Student: The target is a PadR family transcriptional regulator: MARQQDSIESYQVEMRRGVLVMAVLSQLYKPAYGYELVKTLTEKDLPIEGNTIYPLLRRLEGQGLLKSDWNTDQAKPRKFYMITAQGKKLHARMKDYWYRSIANVHDLLENQNDK

The starting binder is a nanobody: EVQLQASGGGLVQPGGSLRLSCAASGITVDPVLMSWYRQAPGKQREVVATIFDDGTTSYQDSVEGRFTISRDMAKNTVYLQMNSLKPEDTAVYFCDAIIIRGGWKNYWGQGTQVTVSS

This is the structural model for those sequences.
Amino acid sequence: MARQQDSIESYQVEMRRGVLVMAVLSQLYKPAYGYELVKTLTEKDLPIEGNTIYPLLRRLEGQGLLKSDWNTDQAKPRKFYMITAQGKKLHARMKDYWYRSIANVHDLLENQNDK
Amino acid sequence: EVQLQASGGGLVQPGGSLRLSCAASGITVDPVLMSWYRQAPGKQREVVATIFDDGTTSYQDSVEGRFTISRDMAKNTVYLQMNSLKPEDTAVYFCDAIIIRGGWKNYWGQGTQVTVSS
Repeated sequence: MARQQDSIESYQVEMRRGVLVMAVLSQLYKPAYGYELVKTLTEKDLPIEGNTIYPLLRRLEGQGLLKSDWNTDQAKPRKFYMITAQGKKLHARMKDYWYRSIANVHDLLENQNDK
Repeated sequence: EVQLQASGGGLVQPGGSLRLSCAASGITVDPVLMSWYRQAPGKQREVVATIFDDGTTSYQDSVEGRFTISRDMAKNTVYLQMNSLKPEDTAVYFCDAIIIRGGWKNYWGQGTQVTVSS
């Protein structure tokens, strides 16, 4: 658990958790491996650990939002994921909700109860 | 062997229209998606529009509402209808296809130049 002195970092983790599914789905409109997702999200300042990403990918696949297959062109097979039609529909709805939420939160932040 | 050939570029005035074509040959498995990319001088290649095998489409924000991607599955050809062209759309346009068959592979076509100028 983050300490109180490190509270901004712990709140940043909580904020990222709310968008992680949407971020992962957004990166799977083309096929990708889990390790590529970790790299890409880290480069966008949305770091995710391997012990978090792979359970998430399995859950999203089990929900029919992702499909997976094995790349067997190499000596060691690697599993890759891609978004399904259901996943694209959910991602679009999540994105719409997210932008509306940003606008609403922006209004709250600009209209603080400071008077 | 899968080959893609993009065509239909040219010089057009602002506000004009162009239709790009990307014909695929050597296809034995239908692509799961095909995309149009563009690269302006001094800039990185960026995705413009994508069409998936389920018929859904995706667009870059700057072209949505102006560009339309479509596909003729019988001819293995994708099109990019570009309307309301702006000087900012000036770039070399490329197409790609992704095929999944025991893994995935990207296939890229040669580019076609689009120039929007008075």

How does it sit?

Tutor: Every structure and binding outcome here is a computed prediction, with nothing measured. Numbering is sequential along each chain, without an antibody scheme.

Target K30, in a loop, forms a salt bridge with binder D96, hydrogen-bonds to binder S35 and Y37, and lies against binder L33 and I98. The binder's CDR3 also covers target P31, A32, Y33 and F80, while CDR2 reaches target Y29, M82 and the helix residue K88.

Student: One mutant combines V32W in CDR1 and G102L in CDR3. V32 touches target M82, and G102 makes a backbone-to-backbone hydrogen bond with target T72. Is the binder improved?

Tutor: It appears not; predicted binding worsens greatly. No reliable pose emerges. Either larger side chain could crowd the interface, but this pair cannot tell us which.

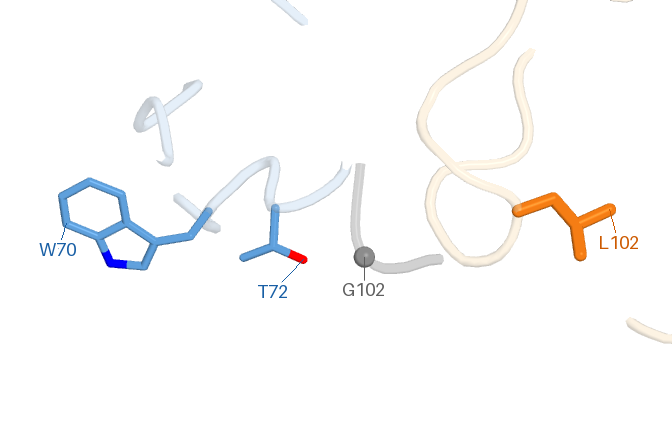
G102L is overlaid on the earlier pose, with the old residue gray, the new orange, and target W70 and T72 blue. The close-ups each come from a single predicted structure, whose polar contacts are dashed; some don't hold up in repeat predictions, and the text doesn't count them.

Student: What is expected of D96T, replacing the CDR3 aspartate paired with target K30?

Tutor: Binding is likely impaired, and the binder's placement becomes uncertain. Threonine is neutral, so losing the salt bridge is a plausible cause.

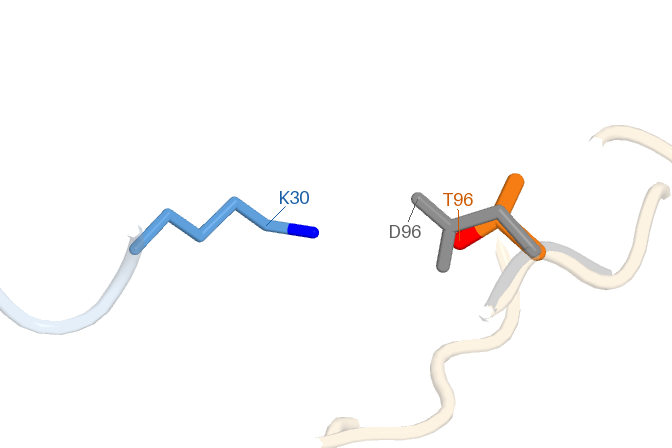
D96T is overlaid beside target K30.

Student: In CDR3, I98 rests on target K30 and P31, while G103 grazes target W70, N71 and F80. Would I98R with G103N be preferred?

Tutor: No, the starting design is predicted to bind far better. The mutant has no dependable pose. Arginine may repel target K30, or asparagine may strain the loop.

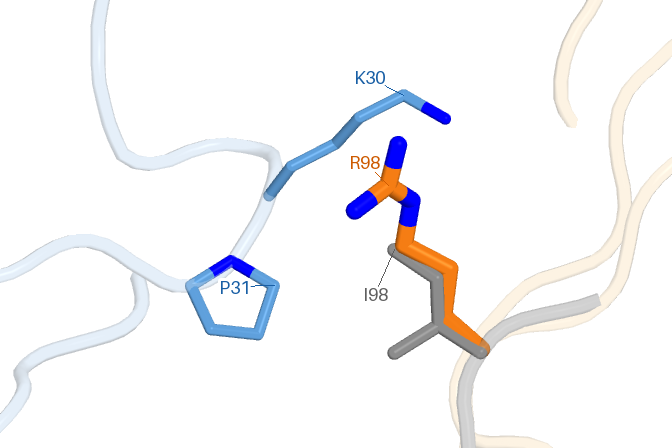
I98R is overlaid beside target K30 and P31.

Student: Is the binder improved by D96E with K105G? D96 pairs with target K30, and K105, also in CDR3, only brushes target D73.

Tutor: It appears so: predicted binding improves, and this becomes the working design. E96 keeps the salt bridge, G105 has no steady contact, and binder S35 loses its hydrogen bond to target K30. Glutamate's longer reach may suit that lysine, or glycine may relax the loop; neither replacement can take sole credit.

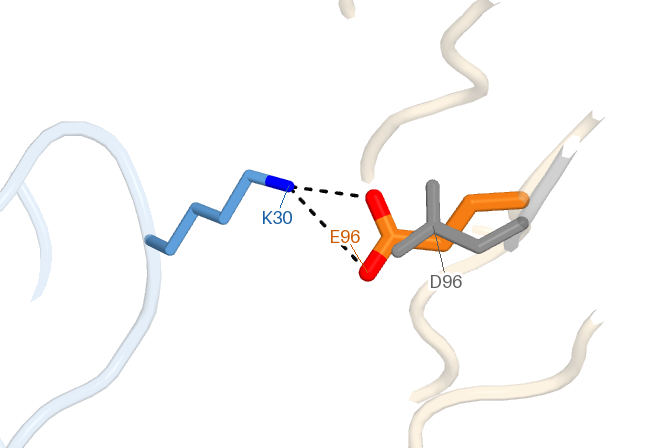
D96E is shown with target K30.

Student: W104 in CDR3 lies across target P31, A32, Y33 and F80. How should W104I compare with the working design?

Tutor: Binding is likely much weaker, with no trustworthy pose. Isoleucine is hydrophobic too, but probably cannot span the patch that tryptophan's broad, flat rings cover.

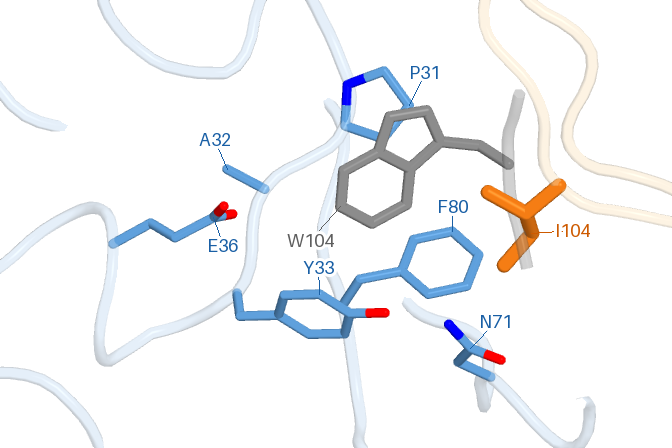
W104I is overlaid near target P31, A32, Y33 and F80.

Student: Would E96N be preferred, replacing the glutamate that pairs with target K30?

Tutor: No, the working design is expected to bind far better. New contacts are uncertain. Asparagine can hydrogen-bond but, like threonine, is neutral, which suggests that the charge matters.

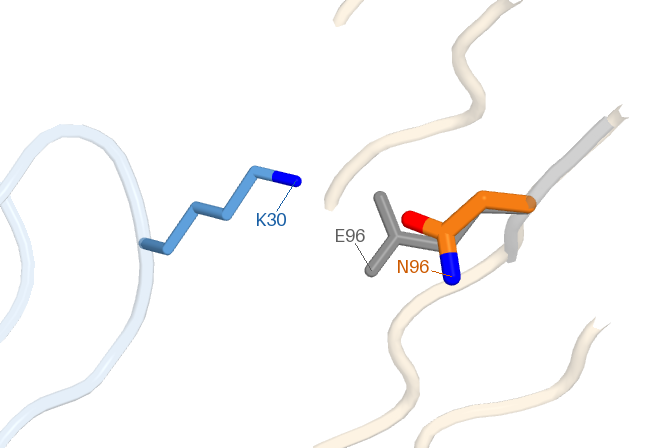
E96N is overlaid beside target K30.

Student: D54 in CDR2 forms a salt bridge with target K88, and G103 skims target W70, N71 and F80. Does D54K with G103E help?

Tutor: It appears not; modelled binding falls sharply, leaving no clear pose. Lysine would face another positive charge, and glutamate may not fit where glycine sits. Either could be responsible.

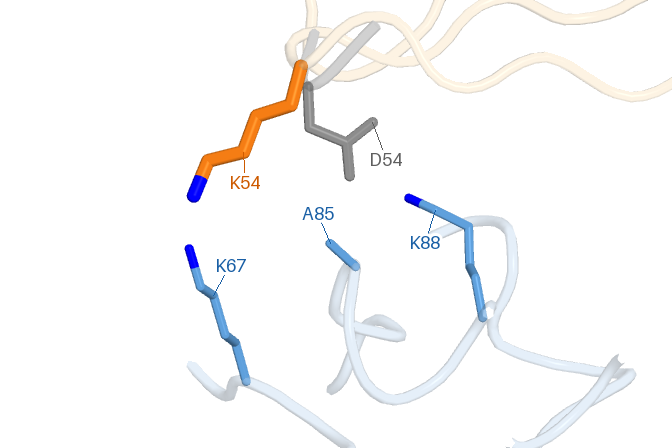
D54K is overlaid near target K67, A85 and K88.

Student: What is expected of G102S with G103Y? The first glycine bonds to target T72's backbone, and the second lightly touches target W70, N71 and F80.

Tutor: Binding is likely greatly impaired, and the pose is unresolved. Glycine permits backbone angles that other residues resist, so this stretch of CDR3 may need one or both glycines for its shape.

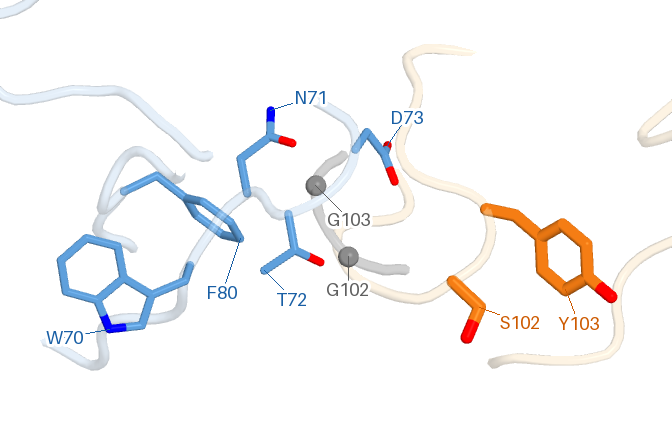
G102S and G103Y are overlaid near target W70, N71, T72 and F80.

Student: F52 in CDR2 contacts target Y29 and M82, and I98 contacts target K30 and P31. Would F52Y with I98D be preferred?

Tutor: No, predictions strongly favor the working design, and cannot place the mutant reliably. Aspartate may forfeit nonpolar packing despite the nearby lysine, though tyrosine's added hydroxyl could also contribute.

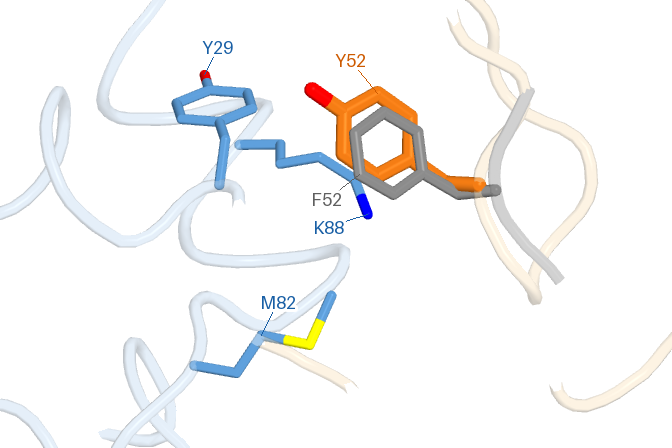
F52Y is overlaid near target Y29, M82 and K88.

Student: Is the binder improved by I98P alone, at that same contact with target K30 and P31?

Tutor: It appears not; predicted binding is far worse, without a convincing pose. Proline restricts the backbone and removes its amide hydrogen, so it may distort CDR3 as well as alter packing.

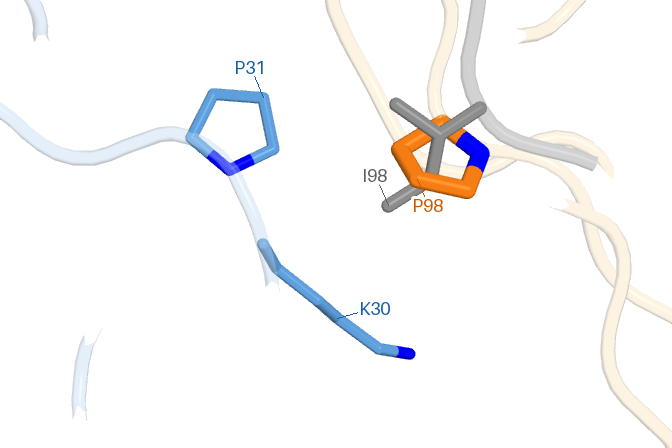
I98P is overlaid beside target K30 and P31.

Student: What should G102L do alone, at the backbone bond to target T72?

Tutor: It likely impairs binding severely. No contacts can be trusted, but leucine may disturb the geometry that bond needs. This replacement could account for the earlier result with V32W, whose own effect remains unknown.

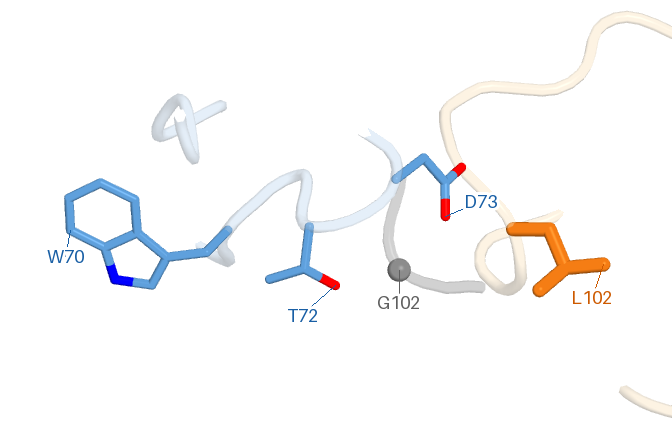
G102L is overlaid near target W70, T72 and D73.

Student: Would E96R, at the salt bridge to target K30, be preferred?

Tutor: No, the working design is predicted to bind much better. The mutant finds no settled position, probably because arginine turns an attraction into a repulsion.

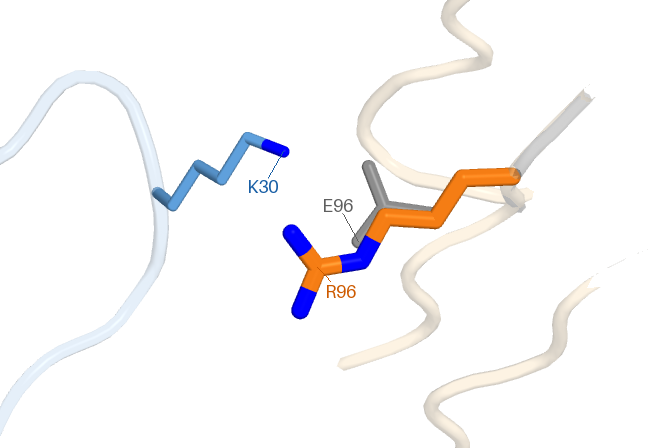
E96R is overlaid beside target K30.

Student: I100 in CDR3 leans on F80, in a target strand. Is I100F an improvement?

Tutor: It appears not; computed binding drops steeply, and the pose is unreliable. Aromatic rings can pack well together, but phenylalanine may be too bulky or rigid for this space.

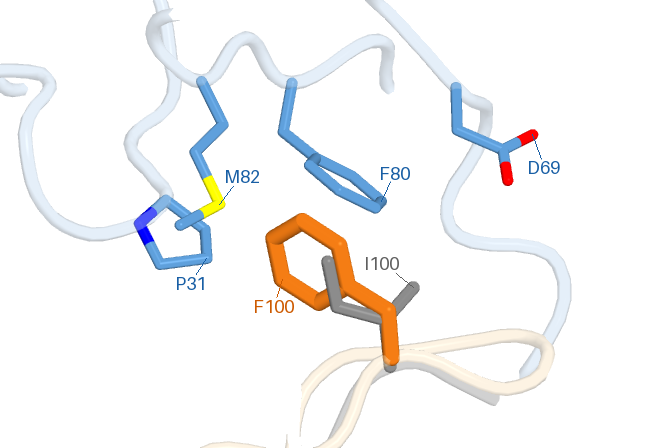
I100F is overlaid near target P31, D69, F80 and M82.

Student: What is expected of I98L with W104A? I98 meets target K30 and P31, and W104 covers target P31, A32, Y33 and F80.

Tutor: Binding is likely far weaker, with no dependable placement. Losing the tryptophan's rings is the larger chemical change, but leucine's effect cannot be separated from it.

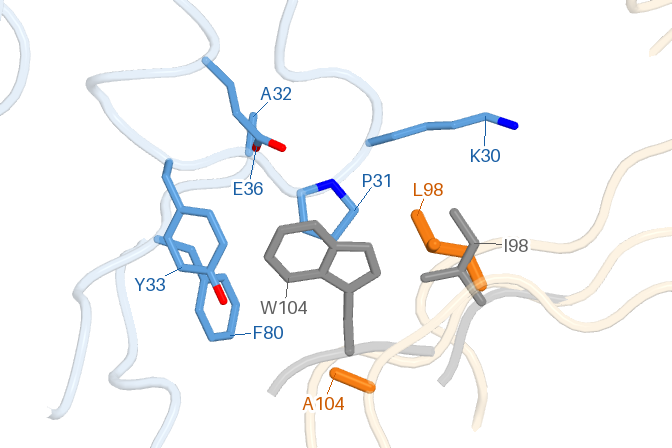
W104A and I98L are overlaid near target K30, P31, Y33 and F80.

Student: D54 pairs with target K88, and G102 bonds to target T72. Would D54E with G102L be preferred?

Tutor: No, the working design is modelled to bind far better, and the mutant's pose is unclear. G102L is already very damaging alone, so this says little about glutamate at binder position 54.

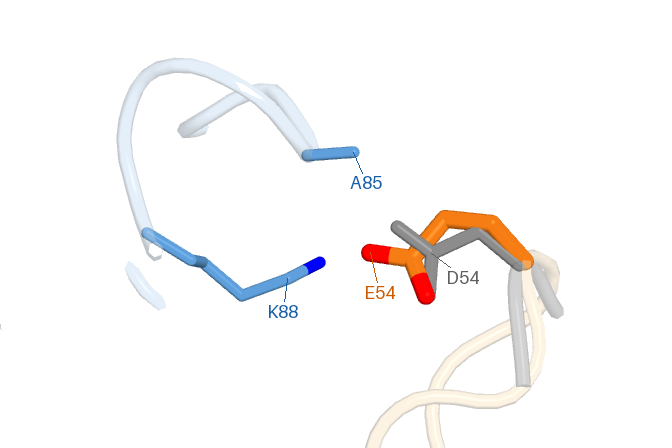
D54E is overlaid beside target A85 and K88.

Student: Does W104A alone improve the binder, where tryptophan covers target P31, A32, Y33 and F80?

Tutor: It appears not; predicted binding worsens greatly, and no credible pose remains. Alanine's methyl group presumably leaves most of that surface uncovered, so the earlier loss does not require I98L.

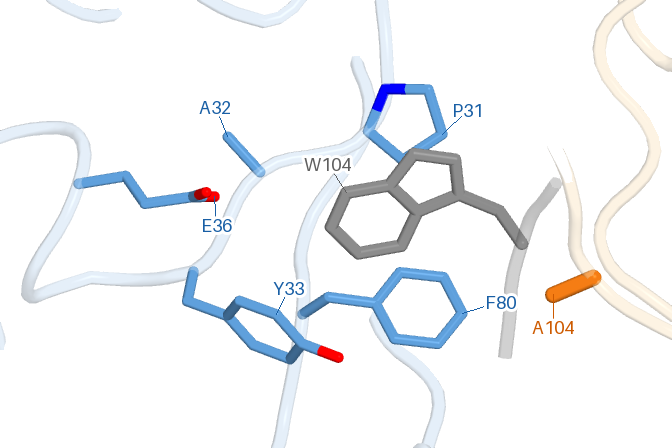
W104A is overlaid near target P31, A32, Y33 and F80.

Student: What is expected of F52W, replacing the ring that rests on target Y29 and M82?

Tutor: Binding is likely improved, and W52 joins E96 and G105 in the working design. It still lies against target Y29, adds a hydrogen bond to that residue's backbone, and trades contact with target M82 for K88. Binder T56 loses its hydrogen bond to target K88. Tryptophan offers a ring NH donor and a wider face, which plausibly outweigh those losses.

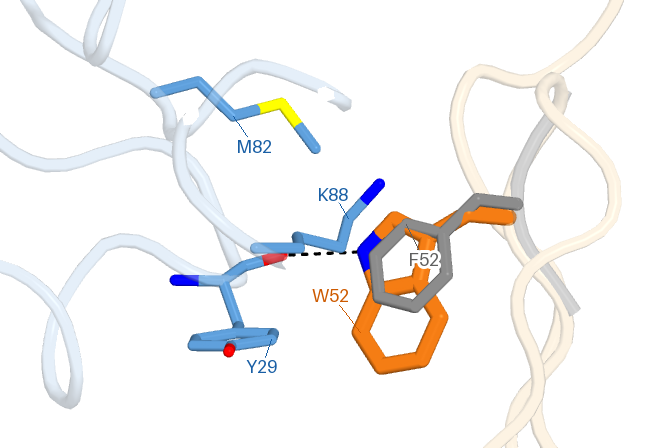
F52W is shown with target Y29, M82 and K88.

Student: I100 now touches target P31 and F80. Would I100L be preferred?

Tutor: No; neither is predicted to bind better, so I100 stays. Leucine touches the same residues. Set beside phenylalanine's result, this suggests that a medium aliphatic side chain fits with either branching pattern.

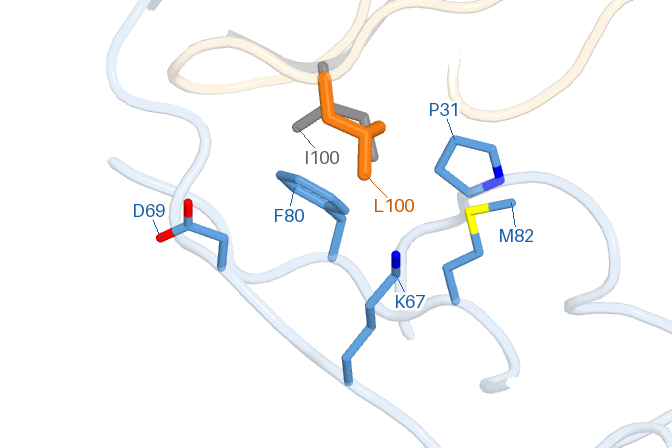
I100L is shown with target P31, F80 and M82.

Student: W104 now covers target P31, Y33 and F80. Is the binder improved by W104T?

Tutor: It appears not; expected binding is far poorer, with no reliable pose. Like isoleucine and alanine, threonine probably lacks the area to bridge these rings.

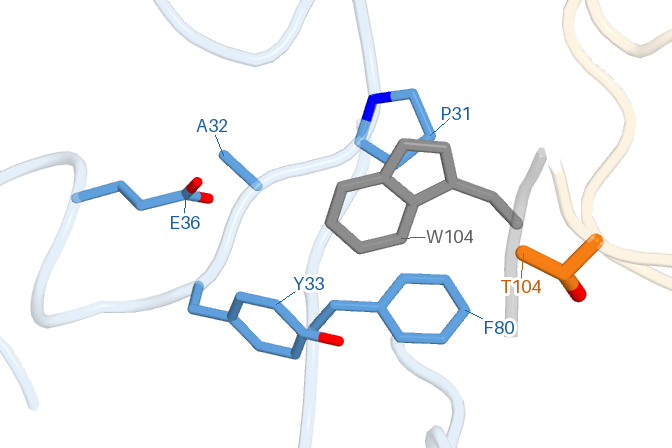
W104T is overlaid near target P31, Y33 and F80.

Student: Which design comes out best overall?

Tutor: The one carrying F52W, D96E and K105G: EVQLQASGGGLVQPGGSLRLSCAASGITVDPVLMSWYRQAPGKQREVVATIWDDGTTSYQDSVEGRFTISRDMAKNTVYLQMNSLKPEDTAVYFCEAIIIRGGWGNYWGQGTQVTVSS

It is predicted to bind far better than the start, with moderate confidence in its interface.

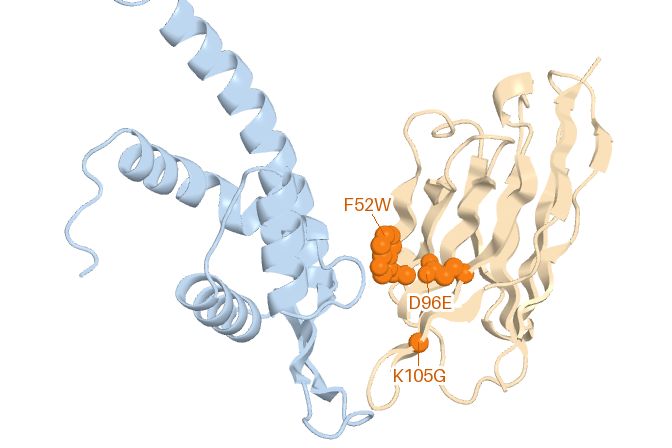
The whole final complex shows the target pale blue, the binder pale orange, and F52W, D96E and K105G as orange spheres.

Student: What does this target want from a binder?

Tutor: The predictions favor an acid at binder position 96 facing target K30, with glutamate alongside G105 doing best. Binder L33, Y37 and I98 surround that same lysine. They favor tryptophan at binder 104, over target P31, Y33 and F80, and at binder 52, where it both packs and donates a hydrogen bond. Isoleucine or leucine suits binder 100, and glycine suits 102. Binder D54 keeps its salt bridge with target K88, although neither it nor binder G103 is ever replaced alone, so their importance is less certain.

On the binder, the predictions argue against a neutral or positive residue at 96, proline at 98, phenylalanine at 100, leucine at 102 and smaller side chains at 104.